User: What surface of the target does this minibinder cover?

Reply: It covers a mostly helical face of a DUF309 domain-containing protein from Rhizobiaceae, with both charged and hydrophobic side chains. The structures are models, so every effect on binding is a prediction, not a measurement.

User: Here is the target: MRSKPVSETARAQAAYRAAYEWPLPPEPYLPGLTKRPDSSDDVHRVAALAPDPTDPNAWRENAAYLAGFRLYNAGFGWEAHEVWEPVWMHAPPHGAERYLLQGLIQLANARLKFAMKRDRAGGRLVGIAAGLLELADYAARGEDVMGVDLPTLLGDTRLASDMPGRTPELHYNA

And the starting binder: SLERIFSPERLRRLRELRGEVPERYKEMFELNLADLEALSDGSEADREEAMELLEEMIAYYESR

A model of the two together, with the target as the first chain:
Amino acid sequence: MRSKPVSETARAQAAYRAAYEWPLPPEPYLPGLTKRPDSSDDVHRVAALAPDPTDPNAWRENAAYLAGFRLYNAGFGWEAHEVWEPVWMHAPPHGAERYLLQGLIQLANARLKFAMKRDRAGGRLVGIAAGLLELADYAARGEDVMGVDLPTLLGDTRLASDMPGRTPELHYNA
Amino acid sequence: SLERIFSPERLRRLRELRGEVPERYKEMFELNLADLEALSDGSEADREEAMELLEEMIAYYESR
């Protein structure tokens, strides 16, 4: 199991294109403040690509999972939640992957709250995310989960939870 | 404690949704509910957040 077959590389490249090669919406959706996105937009299309079940070992081939990082880091908290939700729902129950995905969703929700100027709610959600990432890290025994360095993300999230308006930037090791 | 803040009608709707959500959503719903209960037992600012959270939960789960 040391070399990657050509077909795995091709599927990962296709997933990256599906996650990254479309224009971001002109603005993040802020419920009650901006216009609700069309249910046929690219974000919903990419969310619909999430495999059922989620295979944690094939995360590089999961366009919805990858798109969540792109959207989150670009300030699209609501949209990141939308693409990660089916990835989370399809994930194996009671494991590091489920805790990680839930933590990522709560970080997306926090970023949404900060964009809506609801700083108290945002800060509380960062704290909730830190707790979920701690559970993920404990379950993973410090190993990477779906390309995420959990000890680093947990540390960044804890630091952010002590600082007004802060959220961590998110990374996966592609 | 939710009864102190929310009308019986809104709590009834929340309980209906709790029974209606697909199994896949139940874990998330219970986490949201625990968060709602904690906020409702907190400060005045926490209770204001609880009012917002309740309406967000109802809208979210009705769409699922």
């Amino acid at each position: 199991m040391r070399s990657k077959p050509v077909s795995e590389t091709a599927r990962a490249q296709a997933a990256y294109r599906a996650a990254y090669e479309w224009p971001l919406p002109p603005e993040p959706y802020l419920p009650g403040l901006t216009k609700r996105p069309d249910s046929s937009d690219d974000v919903h299309r990419v969310a619909a690509l999430a495999p059922d079940p989620t295979d944690p070992n094939a995360w590089r081939e999961n366009a919805a999972y990858l798109a969540g990082f792109r959207l989150y880091n670009a300030g699209f908290g609501w949209e990141a939640h939308e693409v990660w939700e089916p990835v989370w729902m399809h994930a194996p129950p009671h494991g590091a992957e489920r805790y990680l995905l839930q933590g990522l969703i709560q970080l997306a929700n926090a970023r949404l709250k900060f964009a809506m100027k609801r700083d108290r709610a945002g800060g509380r959600l960062v704290g909730i995310a830190a707790g979920l990432l701690e559970l993920a890290d404990y379950a993973a025994r410090g190993e990477d989960v779906m390309g995420v360095d959990l000890p680093t993300l947990l540390g960044d999230t804890r630091l952010a939870s002590d600082m007004p308006g802060r959220t961590p930037e998110l990374h996966y090791n592609a | 404690s939710l009864e102190r803040i929310f009308s019986p009608e809104r709590l009834r709707r929340l309980r209906e949704l709790r029974g209606e959500v697909p199994e896949r959503y139940k874990e998330m719903f219970e986490l949201n509910l625990a968060d709602l209960e904690a906020l409702s037992d907190g400060s005045e600012a926490d209770r204001e957040e609880a009012m917002e959270l309740l309406e967000e939960m109802i809208a979210y789960y009705e769409s699922r």

What happens with lysine in place of the binder's Tyr25 and phenylalanine in place of its Leu39?

Reply: Tyr25, in a loop, hydrogen-bonds to the target's Glu85 and rests on Met89, while Leu39, in helix 2, lies against the target's Arg124. The design ranks far worse than the parent sequence, the best so far. No reliable pose emerges, and either mutation could be responsible.

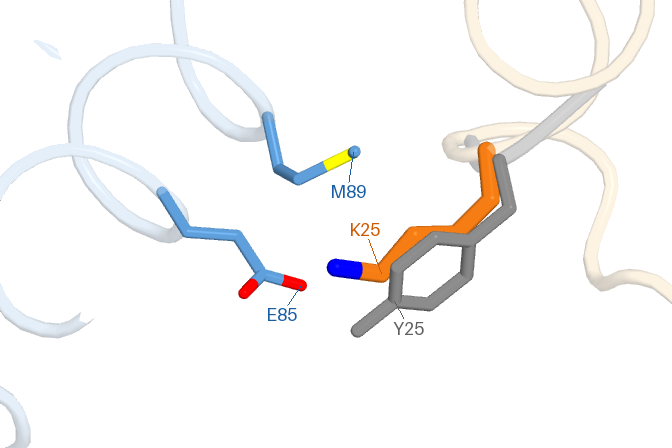
Lysine in place of Tyr25, overlaid on the parent pose near Glu85 and Met89, with old side chain gray, new orange and target residues blue. These views use one predicted model apiece and draw its polar contacts as dashes; a bond that most other predictions lack is treated as absent in the text.

User: Methionine in place of Glu49, with asparagine in place of Arg64?

Reply: In our discussion, numbers through 64 mean binder residues and higher ones target residues. Glu49, in helix 3, forms salt bridges with Arg120 and Arg124; the terminal Arg64 does so with Glu82 and Glu85. Predicted affinity is much lower. The pose becomes uncertain, plausibly because charge pairing disappears at both ends.

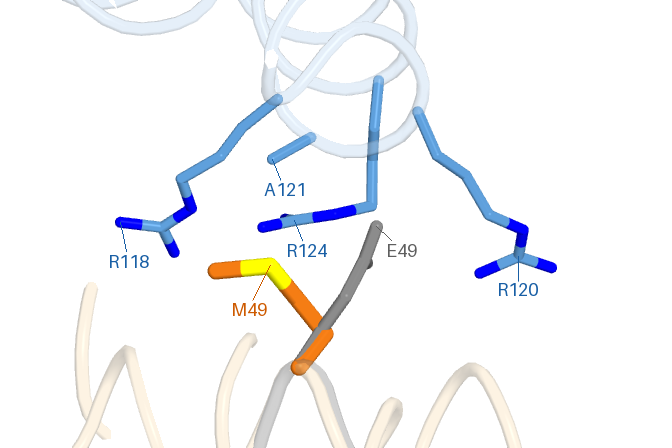
Methionine in place of Glu49, overlaid on the parent pose near Arg120 and Arg124.

User: Serine in place of Leu39, and phenylalanine in place of Arg47?

Reply: Leu39 leans on Arg124, whereas Arg47, in helix 3, has no lasting target contact. The pair is predicted to improve binding and becomes the parent sequence. Ser39 only grazes Arg124 and Phe47 stays clear, but the binder shifts: Tyr25 meets Trp88, Met28 meets Gln102 and Leu31 meets Leu132. That packing may outweigh Glu49's lost bridges to Arg120 and Arg124.

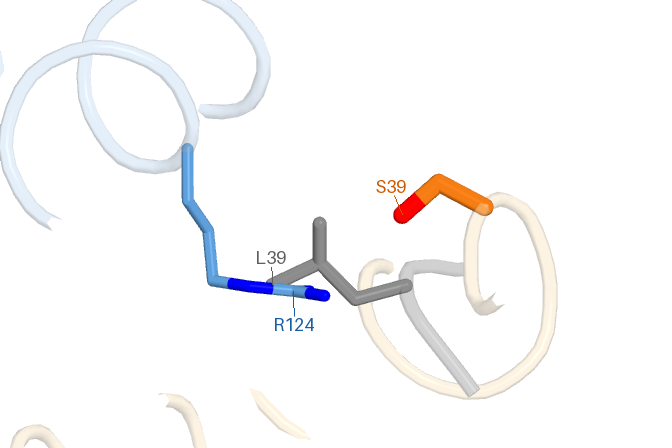
Serine in place of Leu39 near Arg124, with the old binder overlaid on the new pose.

User: Phenylalanine in place of Met28, plus aspartate in place of Glu56?

Reply: Met28, in helix 2, touches Trp88, Gln102 and Gln106; Glu56, in helix 3, bridges to Lys113 and Arg118. This design ranks worse. Asp56 keeps those bridges, but the pose moves, Phe28 misses Gln102 and Tyr61 leaves Trp88. The mutations' effects cannot be separated here.

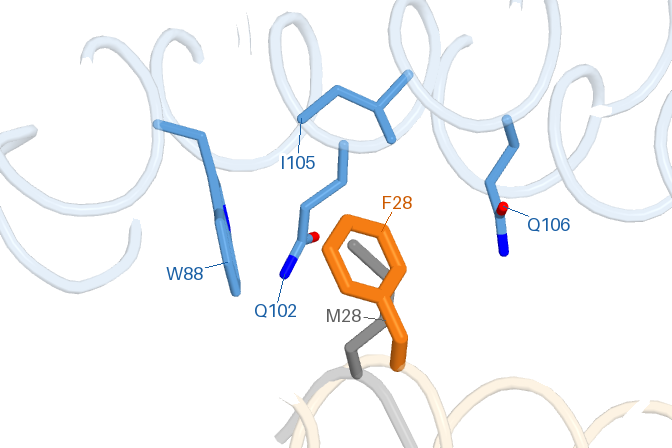
Phenylalanine in place of Met28, near Trp88, Gln102 and Gln106.

User: Glutamine in place of Tyr60?

Reply: Tyr60, late in helix 3, lies across His81, Glu82 and Glu85 and hydrogen-bonds to Glu82. The mutation is predicted to be very damaging. Gln60 offers only a hydrogen bond to His81, which suggests that the ring's broad packing matters.

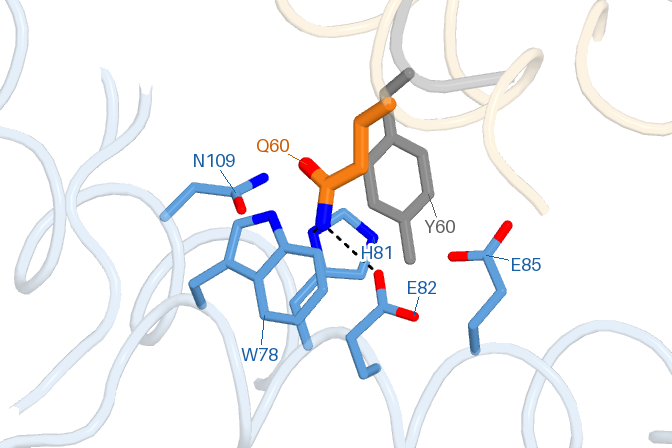
Glutamine in place of Tyr60, near His81, Glu82 and Glu85.

User: Lysine in place of Leu36?

Reply: Leu36, in helix 2, just brushes Arg124. Predicted affinity is far lower, with no dependable pose. A positive charge may be repelled by the arginine, or the leucine may support the binder's own fold.

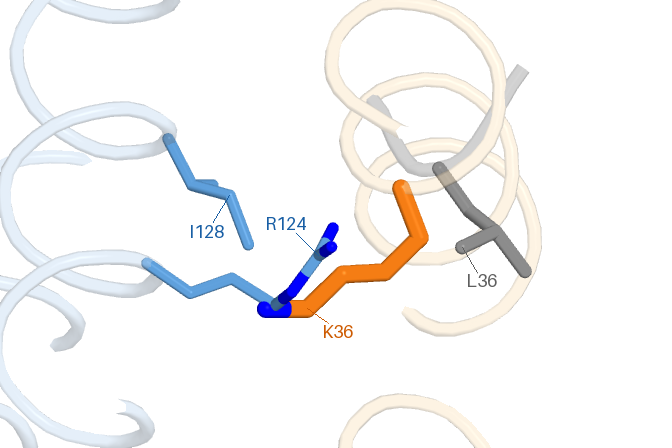
Lysine in place of Leu36, overlaid on the parent pose near Arg124 and Ile128.

User: Glutamine in place of both Ser39 and Tyr60?

Reply: Ser39 hardly reaches Arg124, while Tyr60 covers His81, Glu82 and Glu85. The design ranks far worse and finds no settled pose. Losing Tyr60 probably suffices, given its effect alone.

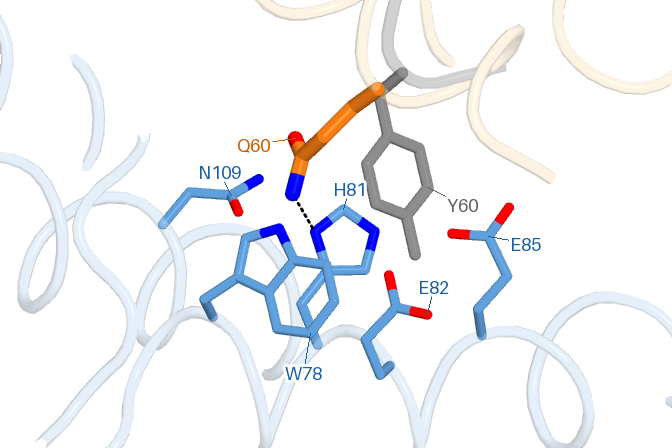
Glutamine in place of Tyr60, near His81, Glu82 and Glu85.

User: Glycine in place of Ser40?

Reply: This loop serine makes no steady target contact. The mutation is predicted to be tolerated, without a gain, so the parent sequence stays. Gly40 is also out of contact, and the polar contacts that rearrange elsewhere apparently balance out.

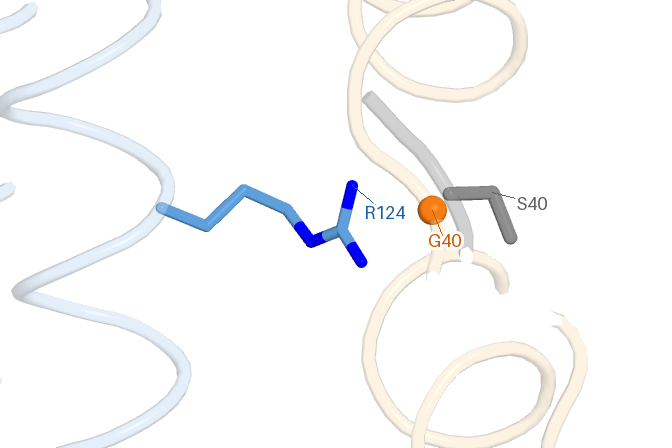
Glycine in place of Ser40, with Arg124.

User: Lysine in place of Tyr25, by itself?

Reply: Tyr25 now nestles against Trp88 and Met89. The mutation is predicted to impair binding severely. No convincing pose remains, probably because a flexible, charged chain substitutes poorly for a ring on this hydrophobic patch.

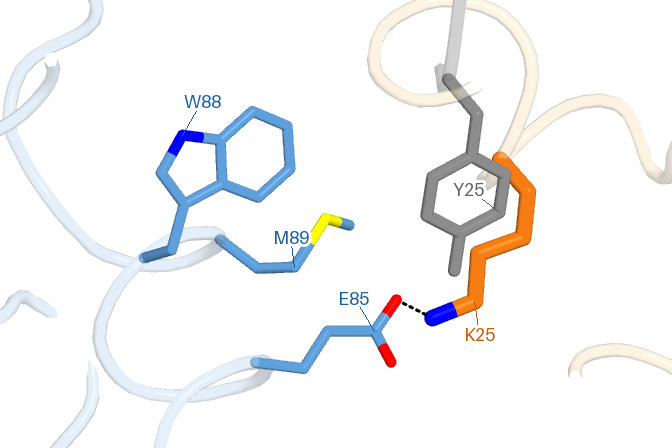
Lysine in place of Tyr25, near Trp88 and Met89.

User: Threonine in place of Asn32?

Reply: Asn32, in helix 2, sits against Ile128. Predicted affinity is higher, and this becomes the parent sequence. Thr32 still touches Ile128, where its methyl group may fit better than a polar amide. Elsewhere Glu27 gains packing with Tyr99, though Met28 leaves Trp88.

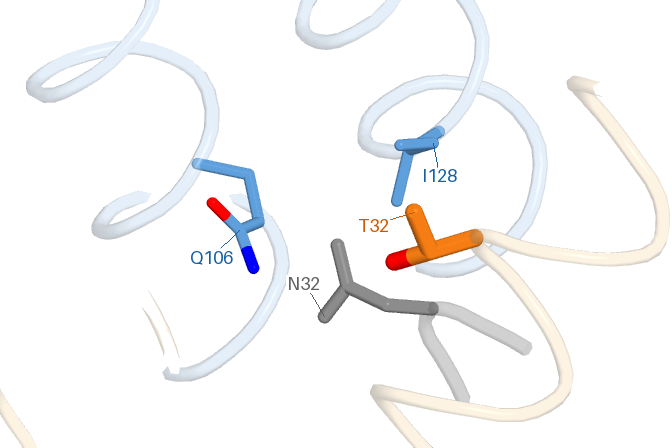
Threonine in place of Asn32, near Gln106 and Ile128.

User: Histidine in place of Tyr25, with aspartate in place of Glu56?

Reply: Tyr25 contacts Trp88, and Glu56 pairs with Lys113 and Arg118. The design ranks worse. Both replacements keep those contacts, although Glu27 parts from Tyr99 and Arg24 loses its hydrogen bond to the Met89 backbone. Shorter side chains may fit less well, but the cause is unclear.

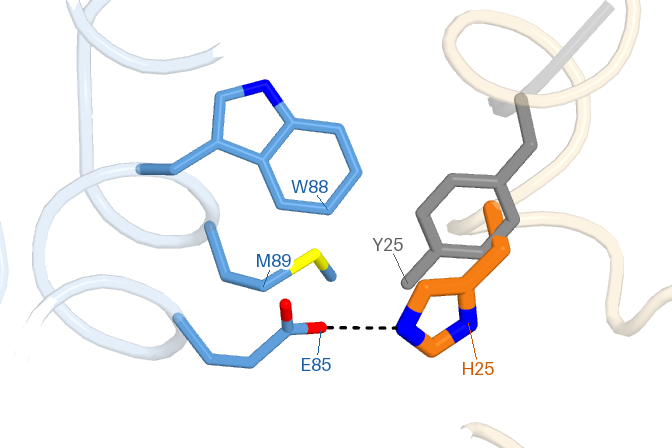
Histidine in place of Tyr25, near Trp88 and Met89.

User: Phenylalanine in place of Leu53?

Reply: Leu53, in helix 3, presses on Leu125. This mutation is predicted to be highly damaging. The binder has no trustworthy pose, perhaps because the ring is too bulky for the space.

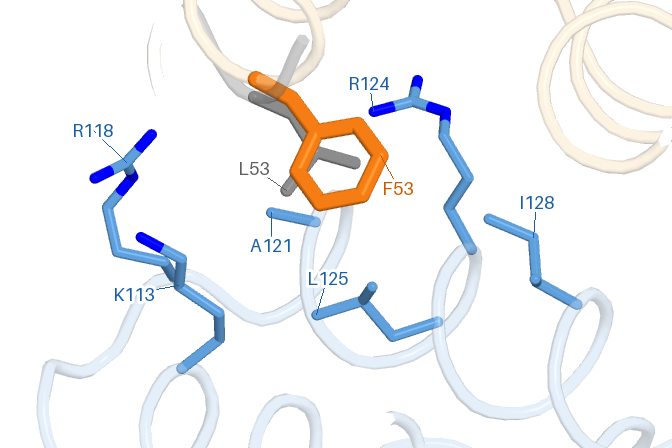
Phenylalanine in place of Leu53, near Ala121, Arg124 and Leu125.

User: Phenylalanine in place of both Met28 and Tyr61?

Reply: Met28 touches Gln106, and Tyr61, in helix 3, only skims Glu85 and Gln106. Together they are predicted to be advantageous, giving a new parent sequence. Phe28 reaches Leu125 and Ile128 as well as Gln106, and Phe61 settles on Met89. Added hydrophobic contact is the likely reason, though neither mutation is isolated. Phe28's earlier setback may reflect its Asp56 partner or the different parent.

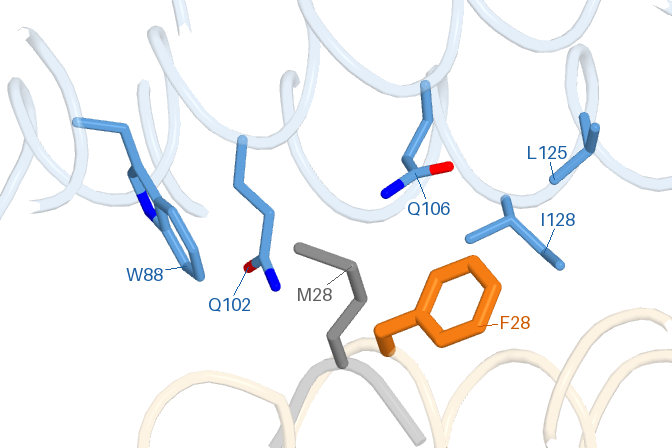
Phenylalanine in place of Met28, near Gln106, Leu125 and Ile128.

User: Glycine in place of Leu31, and alanine in place of Glu49?

Reply: Leu31, in helix 2, covers Ile128, Gly131 and Leu132. Glu49 lies along Arg120, bridges to Arg124 and hydrogen-bonds to the Ala121 backbone. The design ranks far worse, without a credible pose. Both mutations strip away contacting side chains, and glycine may also loosen the helix.

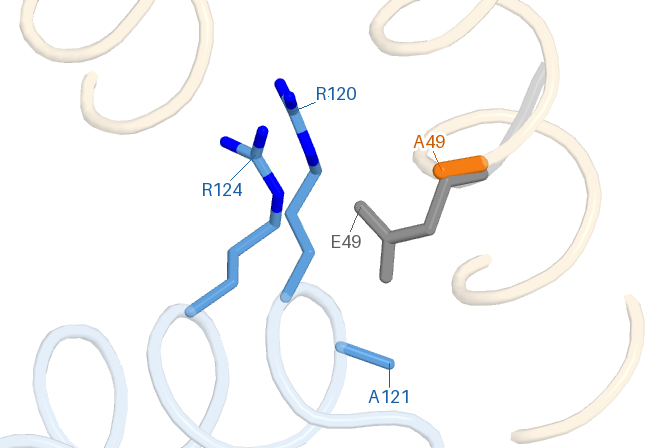
Alanine in place of Glu49, overlaid on the parent pose near Arg120, Ala121 and Arg124.

User: Aspartate in place of Glu27?

Reply: Glu27, in helix 2, hydrogen-bonds to Tyr99 and lies against it and Leu135. Predicted affinity is lower. Asp27 bridges to Arg98 instead, which apparently does not repay the contacts that the longer chain reaches.

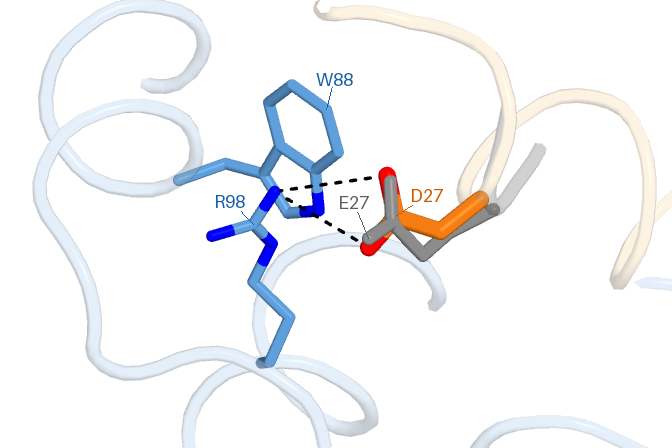
Aspartate in place of Glu27 near Trp88 and Arg98, with the old binder overlaid on the new pose.

User: Glutamate in place of both Leu31 and Leu36?

Reply: Leu31 rests on Ile128, Gly131 and Leu132, while Leu36 grazes Arg124. The pair is predicted to impair binding greatly, leaving the pose unresolved. Burying a charge at 31 is a plausible cause, but losing Leu36 could also contribute.

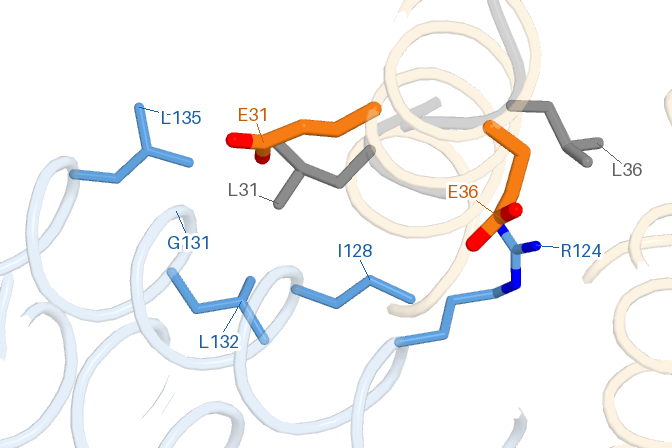
Glutamate in place of Leu31 and Leu36, overlaid on the parent pose near Arg124, Ile128 and Leu132.

User: Glutamine in place of Ser39, alone?

Reply: Ser39 now has no persistent target contact. The design ranks about the same, so serine stays. Gln39 merely brushes Arg124, Gly127 and Ile128, and Asp41 loses its bridge to Arg120. This tolerance supports blaming Gln60 in the earlier pairing.

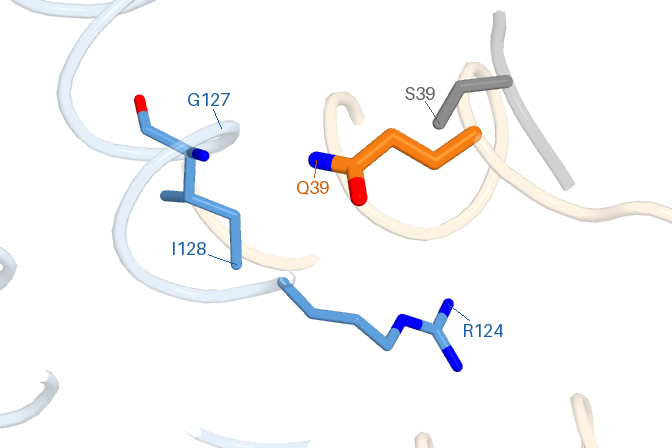
Glutamine in place of Ser39 near Arg124, Gly127 and Ile128, with the old binder overlaid on the new pose.

User: Glutamine in place of Ser39, with isoleucine in place of Leu53?

Reply: Ser39 is out of contact, and Leu53 fits against Ala121, Arg124 and Leu125. Predicted affinity is essentially unchanged, and neither mutation is kept. Gln39 stays clear, while Ile53 touches the same residues more lightly. Matching leucine's size may be why it is tolerated where phenylalanine is not.

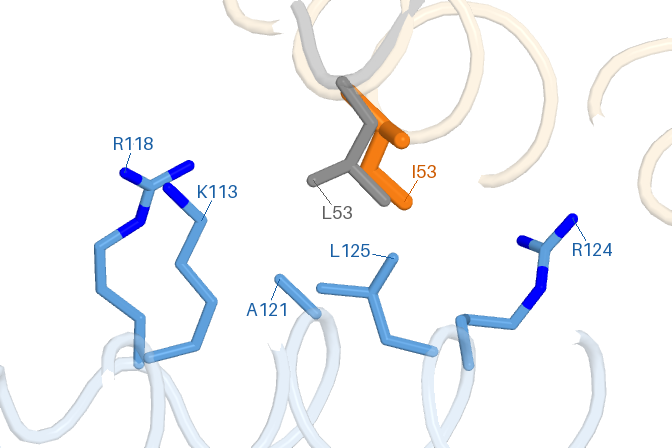
Isoleucine in place of Leu53, near Ala121, Arg124 and Leu125.

User: Glutamate in place of Ala34, and aspartate in place of Glu56?

Reply: Ala34, in helix 2, makes no regular target contact; Glu56 bridges to Lys113 and Arg118. The design ranks worse. Glu34 gains no partner, and Asp56 keeps only Lys113. Every design with Asp56 falls behind, hinting that length matters, though that mutation never appears alone.

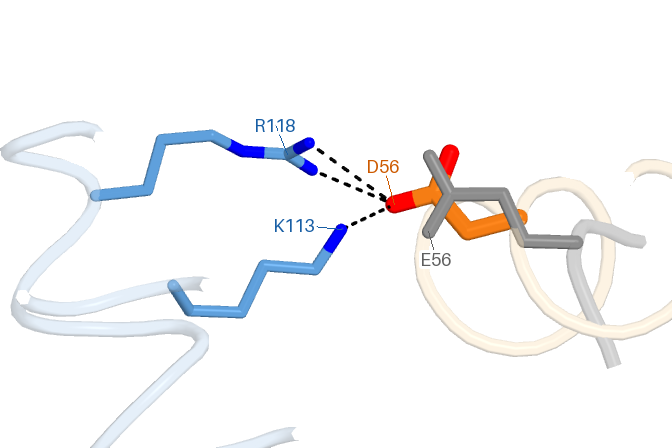
Aspartate in place of Glu56, near Lys113 and Arg118.

User: Which design comes out best?

Reply: The one carrying Phe28, Thr32, Ser39, Phe47 and Phe61, which ranks far better than the start and has a confidently predicted interface: SLERIFSPERLRRLRELRGEVPERYKEFFELTLADLEASSDGSEADFEEAMELLEEMIAYFESR

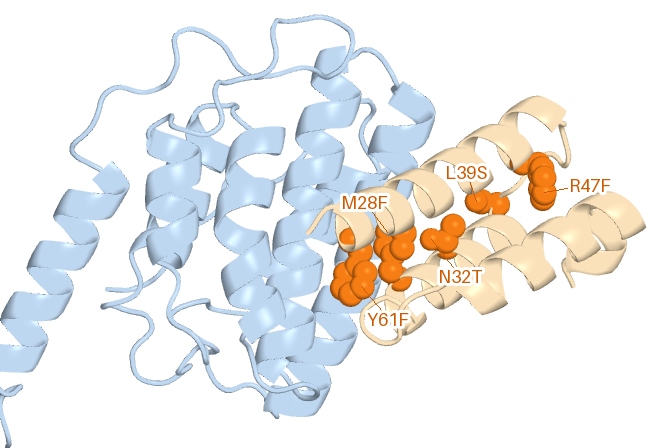
The final complex, with target pale blue, binder pale orange and changed side chains as orange spheres.

User: So what does this target want from a binder?

Reply: The predictions favor hydrophobic packing flanked by charge pairs. Phe28, Leu31 and Thr32 gather around the target's Ile128, with a leucine-sized side chain at 53 against Leu125. Aromatic rings suit 25 against Trp88, 60 across His81, Glu82 and Glu85, and 61 against Met89. Acidic residues at 35, 41, 46, 49, 52 and 56 meet the basic patch of Lys113, Arg118, Arg120 and Arg124, while Arg64 pairs with Glu82. Glutamate is favored over aspartate at 27, and probably at 56.

The models argue against lysine at 25 or 36, glutamine at 60, phenylalanine at 53 and, less certainly, removing Leu31 or Glu49. Positions 39 and 40 appear more forgiving of small or polar side chains.